The target was a probable Co/Zn/Cd efflux system membrane fusion protein from Flavobacteriaceae.

Target sequence: MKKLKITIATLSILIAFSCKDAHQDAQVESNEVEQISEKEQQTAEVSFSKDMTGKLWNNYLKVKTALVESDAEKVQAAAQSLSQNFSEQQEELKSIAQQMASTDDLDKQRELFSKINEQAESLFKNELNNGTIYKQYCPMAFNNTGGYWFSDVDQIRNPYFGDRMLKCGNVAETIKK

Starting minibinder sequence: SILEIVEDAFDAISLKGKTNEDVIDDVFAYLEKKEGKETAKSYFKDSPEFAYYFWQVYFKRLAELAAAAQ

Here is the predicted structure of the unmutated complex.
């Protein structure tokens, strides 16, 4: 009997150890010190070499936030905006975003979001001009095959589970320019 | 400890034929009965440690179940 779930579990063990509560708490601890929050605003803002990629990123983050909130209508609205930011040379990404906007099925929206992440990774990495983005991972997503996403913060707010397992995940890669 | 809480929950439920959603719901129901609804909610929503141990224990128990099926 082939055990696809066991293979995923092995990979997930290594990734999970990188999501430390102490590191998350250190980032959250900045909430108790407003002076630190102001200094974190002086850390590099995320920017991209092309203005349109910056707009894509902002709408991508809105899609992610709506998925975290498990709000299919907000996903539809944000995905519609995101689809308009993709060029004709980005047909597959544009089509995926349009499909996300056309369905109210949250499970389908999350599957499509995973496809966006697979295809947009190189775009975000290659065009990142300033700041830090985080590739994050949850081993339980998609029947334990795993799923990843990108964030502007290192804290985990899981878009594949929302409140059902909000803190599931870890930072798999820190992408800094 | 959070690890003991998670291990006790997985000792109390069956994994056979269940989806991840089923397992999440069963662990929630166990914790709701043991510690109350608001405490159970807080584990799933607010605890990175709970989430970490949840999938660690879950995947370990899945591996054991698969090995026992041989």

All structures and effects on binding came from comparing computed models, not from measurement.

Round 1 mutated the binder from W to S at position 55, where the tryptophan lay against target P139 and M140. For this variant, predicted binding strength grew, and it became the parent. S55 touched only M140, the binder shifted, and its I24 lost contact with M140. Removing the rigid ring may have let the binder settle more favorably.

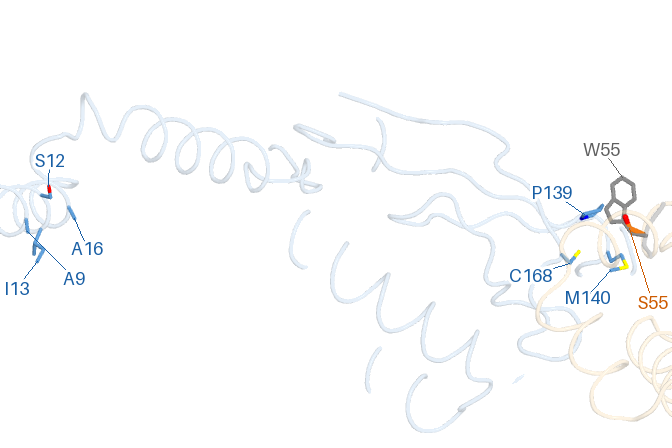
W to S at position 55 near target P139 and M140, with the old side chain gray, the new one orange and target residues blue. Only one of the repeated predictions is pictured each time, with dashes for its possible hydrogen bonds; the text counts only contacts that most of the models share.

Round 2 changed F to W at position 59, which rested on target P139, M140 and N144. Under this mutation, modelled binding was far worse, and the parent was kept. W59 reached only N144, and binder I24 lost target M165. The larger ring probably fitted poorly against the nonpolar proline and methionine.

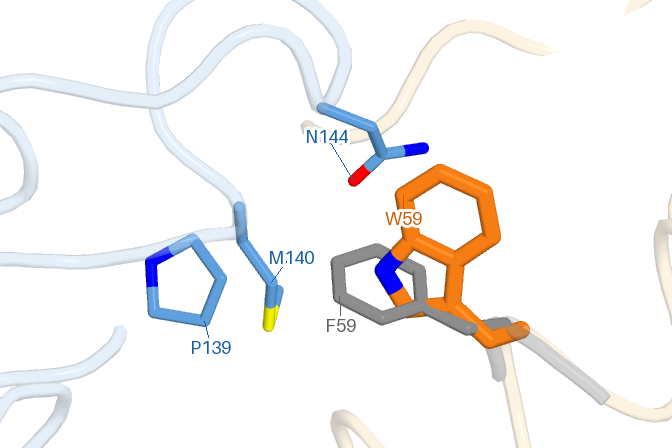
F to W at position 59, with target P139, M140 and N144.

Round 3 combined F to L at position 44, F to M at position 59 and L to T at position 62. F44 lay against target R164 and M165, F59 covered P139, M140 and N144, and L62 grazed N144. The prediction was that binding went down, so the parent stayed. L44 kept a backbone hydrogen bond to target L166 but lost M165, M59 touched only P139, and T62 remained peripheral. Reduced nonpolar coverage may have contributed, as may binder E21 nearing the like-charged target D107.

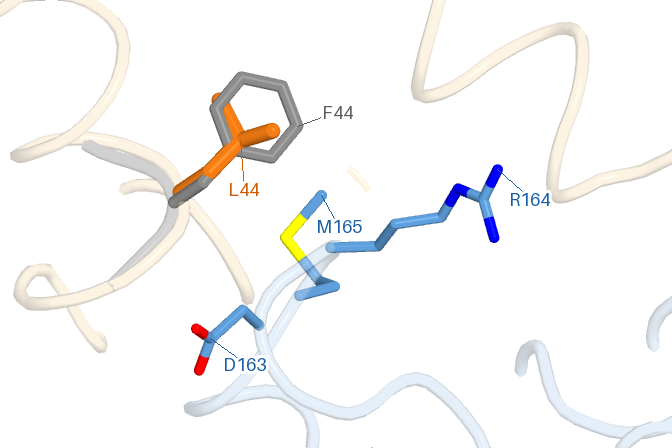
F to L at position 44, with target D163, R164 and M165.

Round 4 paired D to E at position 46, which skimmed target K167, with S to F at position 55, which touched M140. Compared with the parent, the variant showed a large loss of predicted affinity and was dropped. E46 remained marginal, while F55 contacted P139 and M140, and binder A51 lost target C168. The resemblance to W55 suggested that aromatic rings suited this site poorly, although neither mutation was isolated.

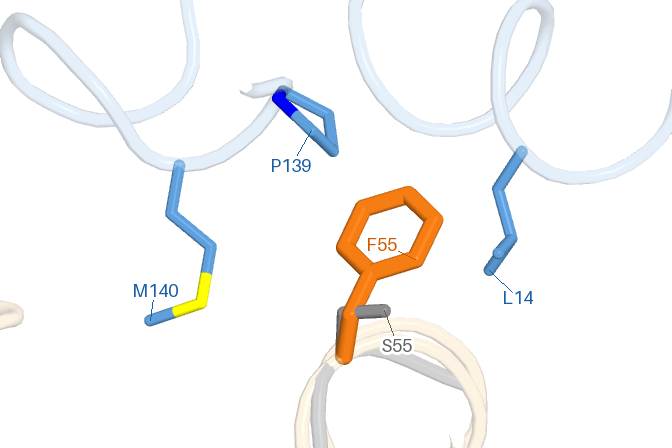
S to F at position 55, with target P139 and M140.

Round 5 introduced I to F at position 24, P to A at position 48 and S to R at position 55. On the target, I24 touched F161 and M165, P48 touched K167, and S55 touched M140. The models suggested a more potent binder, which became the parent. F24 added M140, A48 largely withdrew from K167, and R55 added P139. Fuller coverage of the hydrophobic patch plausibly helped, but no single mutation could be credited.

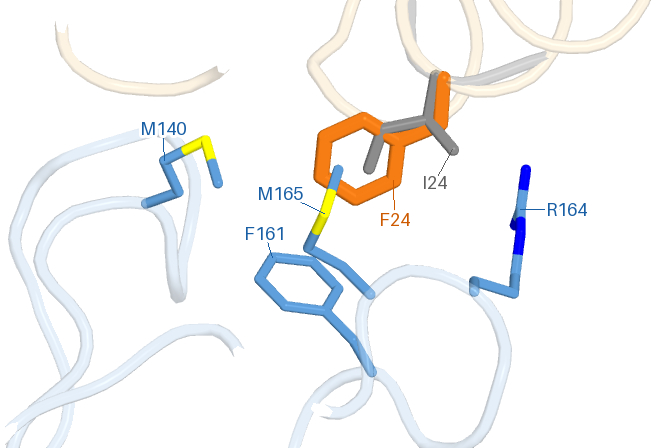
I to F at position 24, with target M140, F161 and M165.

Round 6 changed E to L at position 21 and Y to E at position 52. E21 lay against target R164 and made a backbone hydrogen bond to it, whereas Y52 had no lasting contact. Predicted binding was improved, and both mutations were carried forward. L21 met target F161, E52 remained free, and binder N20 gained contacts with target N143 and N144. Leucine against an aromatic ring offered a likely explanation, though E52 may also have mattered.

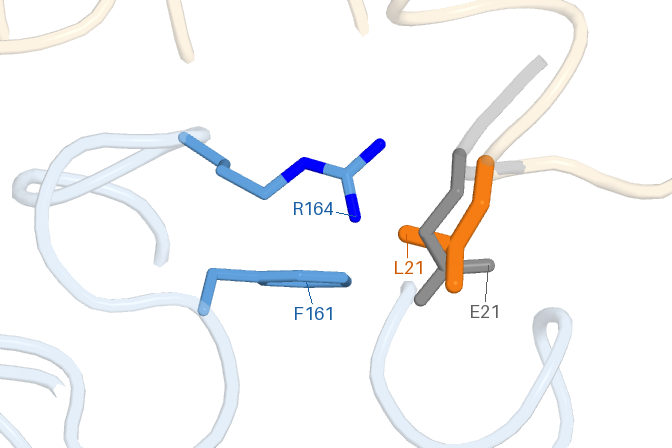
E to L at position 21, with target F161 and R164.

Round 7 mutated L to K at position 62, at the edge of target N144. Computed binding strength shrank sharply, and the parent was retained. K62 was equally peripheral, while binder Y58 replaced N20 in packing against N144. These small changes did not explain so large a loss.

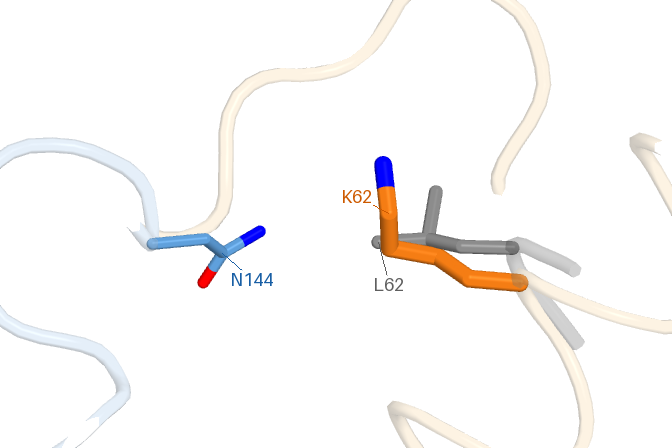
L to K at position 62, with target N144.

Round 8 changed R to E at position 55, which lay along target P139 and M140. Modelled binding was essentially unaffected, and the parent kept R55. E55 touched the same residues, suggesting that contact came through the flexible carbon stem and that the sign of the charge mattered little.

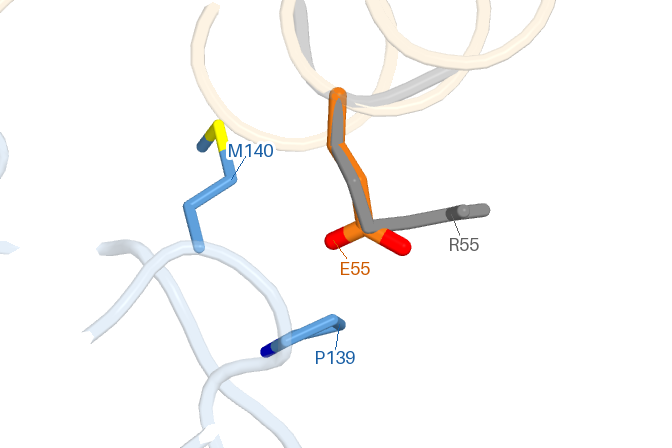
R to E at position 55, with target P139 and M140.

Round 9 combined F to L at position 44 with F to Y at position 50; both phenylalanines touched target M165. The computed call was that binding fell, leaving the parent in place. Y50 held on to M165, but L44 again lost it. Leucine may have been too short, although it was never tested alone.

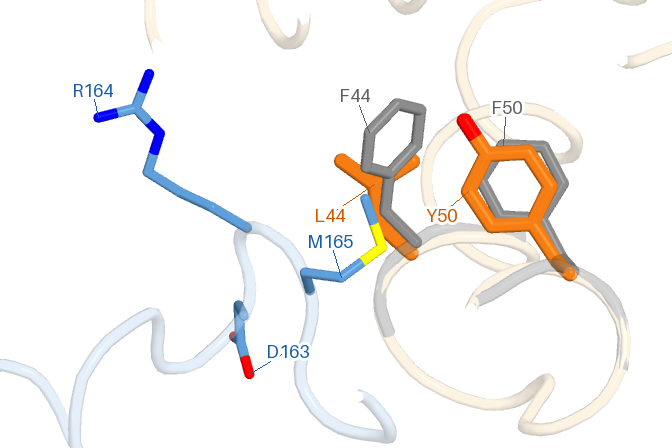
F to L at position 44 and F to Y at position 50, with target R164 and M165.

Round 10 made N to Y at position 20 and F to D at position 54. N20 hydrogen-bonded to target M140, N143 and N144, while F54 sat against M140 and M165. Relative to the parent, the variant lost much of its predicted affinity and was discarded. It could not be placed reliably on the target. Disrupted hydrogen bonds or a charge beside the methionines could have been responsible.

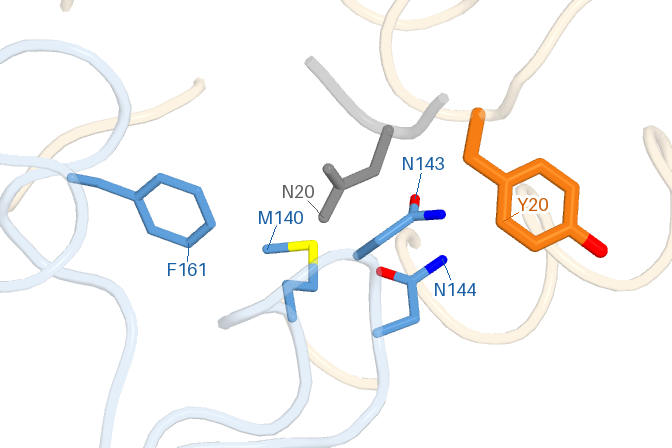
N to Y at position 20, with target M140, N143 and N144.

Round 11 changed F to Q at position 24, which spanned target M140, F161 and M165. The mutation was predicted to render the binder far less potent and was not kept. Q24 lost M140, the binder moved, and its F50 left M165. A polar amide probably substituted poorly for a ring amid these hydrophobic side chains.

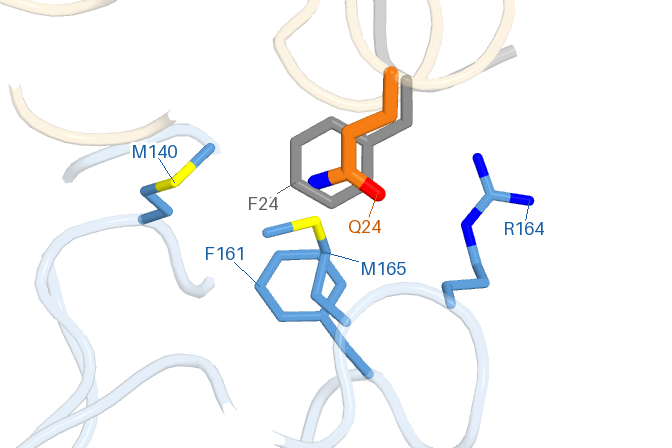
F to Q at position 24, with target M140, F161 and M165.

Round 12 paired F to L at position 24, on that same patch, with Y to M at position 58, which hydrogen-bonded to target N144. Modelled binding was impaired, so the parent stood. L24 reached only target F161, and M58 traded the hydrogen bond for contact with M140. Either the smaller side chain at 24 or the missing bond could have accounted for the decline.

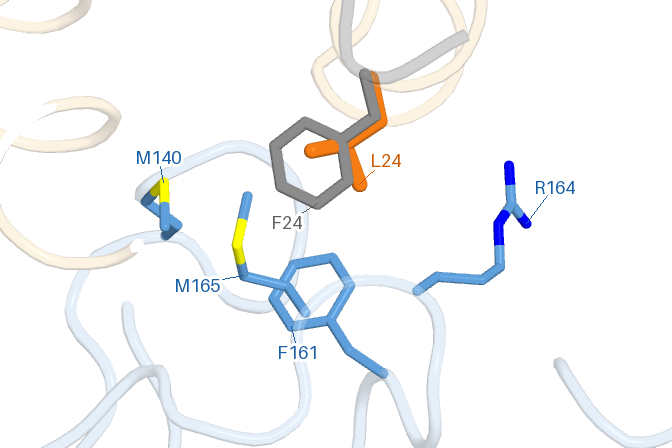
F to L at position 24, with target M140, F161 and M165.

Round 13 introduced K to Y at position 45 and F to Q at position 59. K45 formed a salt bridge with target D163, and F59 covered P139, M140 and N144. Predicted binding strength dropped steeply, and the variant was set aside. No dependable arrangement of the complex emerged. Removing the charge pair, the nonpolar ring or both was the likely cause.

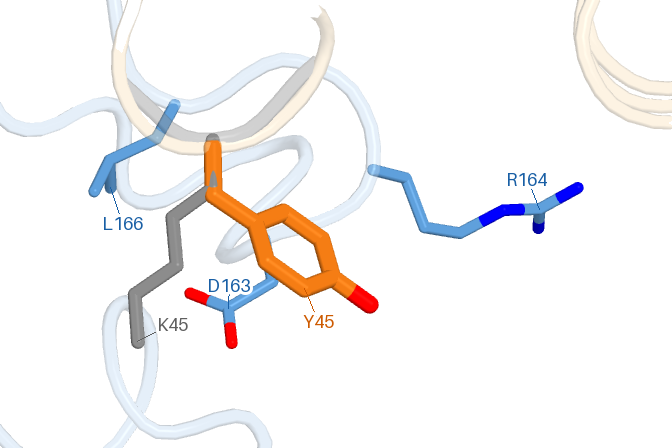
K to Y at position 45, with target D163, R164 and L166.

Round 14 combined N to Q at position 20, D to K at position 25 and F to I at position 59. N20 and F59 both engaged target M140 and N144, while D25 formed a salt bridge with R164. Under these mutations, computed binding was much worse, and the parent remained. The binder's placement was uncertain. Lysine may have repelled R164, but its effect could not be separated from the others.

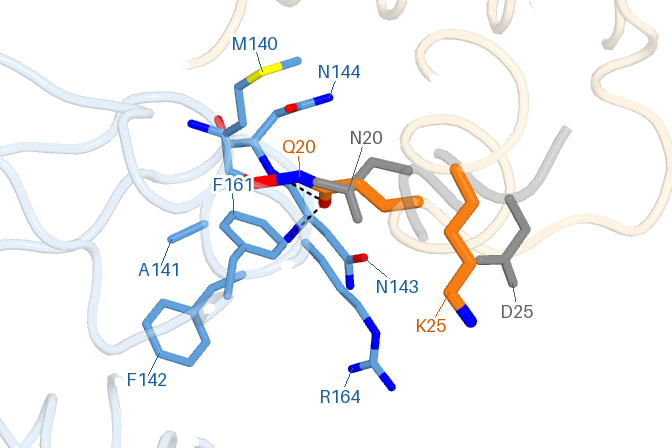
N to Q at position 20 and D to K at position 25, with target M140, N143, N144 and R164.

Round 15 mutated F to E at position 44, whose ring rested on target R164 and M165. The prediction put binding far down, and the mutation was rejected. The model gave no trustworthy contacts. As the leucine variants had hinted, this site probably needed a broad nonpolar surface, even with an arginine nearby.

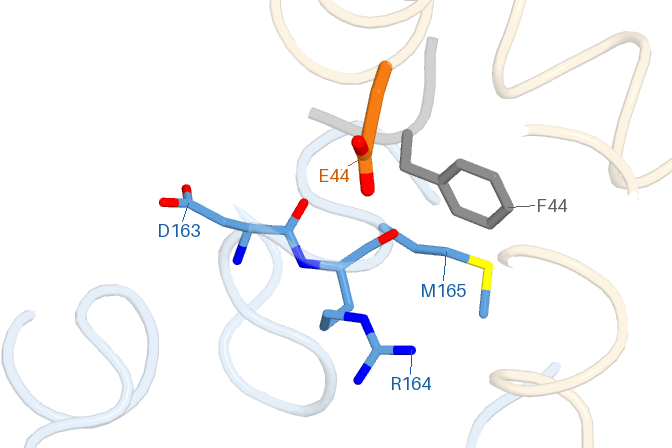
F to E at position 44, with target D163, R164 and M165.

The best design came from round 6 and was predicted to bind far better than the starting binder. It carried L21, F24, A48, E52 and R55.

Final sequence: SILEIVEDAFDAISLKGKTNLDVFDDVFAYLEKKEGKETAKSYFKDSAEFAEYFRQVYFKRLAELAAAAQ

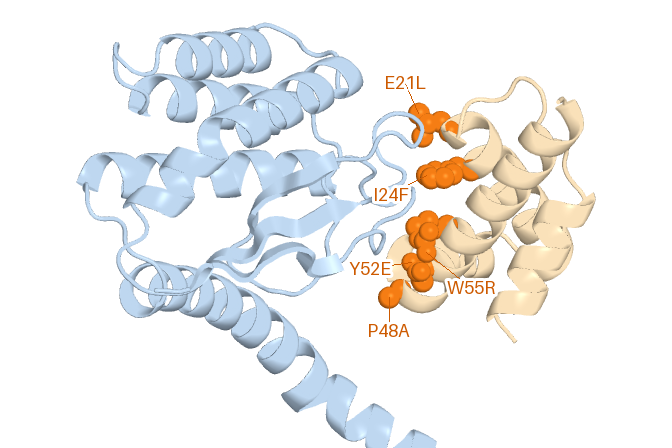
The final complex, with the target pale blue, the binder pale orange and side chains differing from the start as orange spheres.

Overall, the predictions favored hydrophobic coverage of the target loops bearing P139, M140, F161 and M165, supplied by binder phenylalanines at 24, 44, 54 and 59 and probably helped by L21. Around this core, the favored designs kept binder N20 and Y58 hydrogen-bonded to target N144, an acid at 25 facing target R164, and a base at 45 facing target D163, although none of these was mutated alone. Binder position 55 accepted serine or a flexible side chain of either charge. The predictions argued against aromatic rings at 55, tryptophan at 59, lysine at 62, and smaller or polar replacements for the core phenylalanines.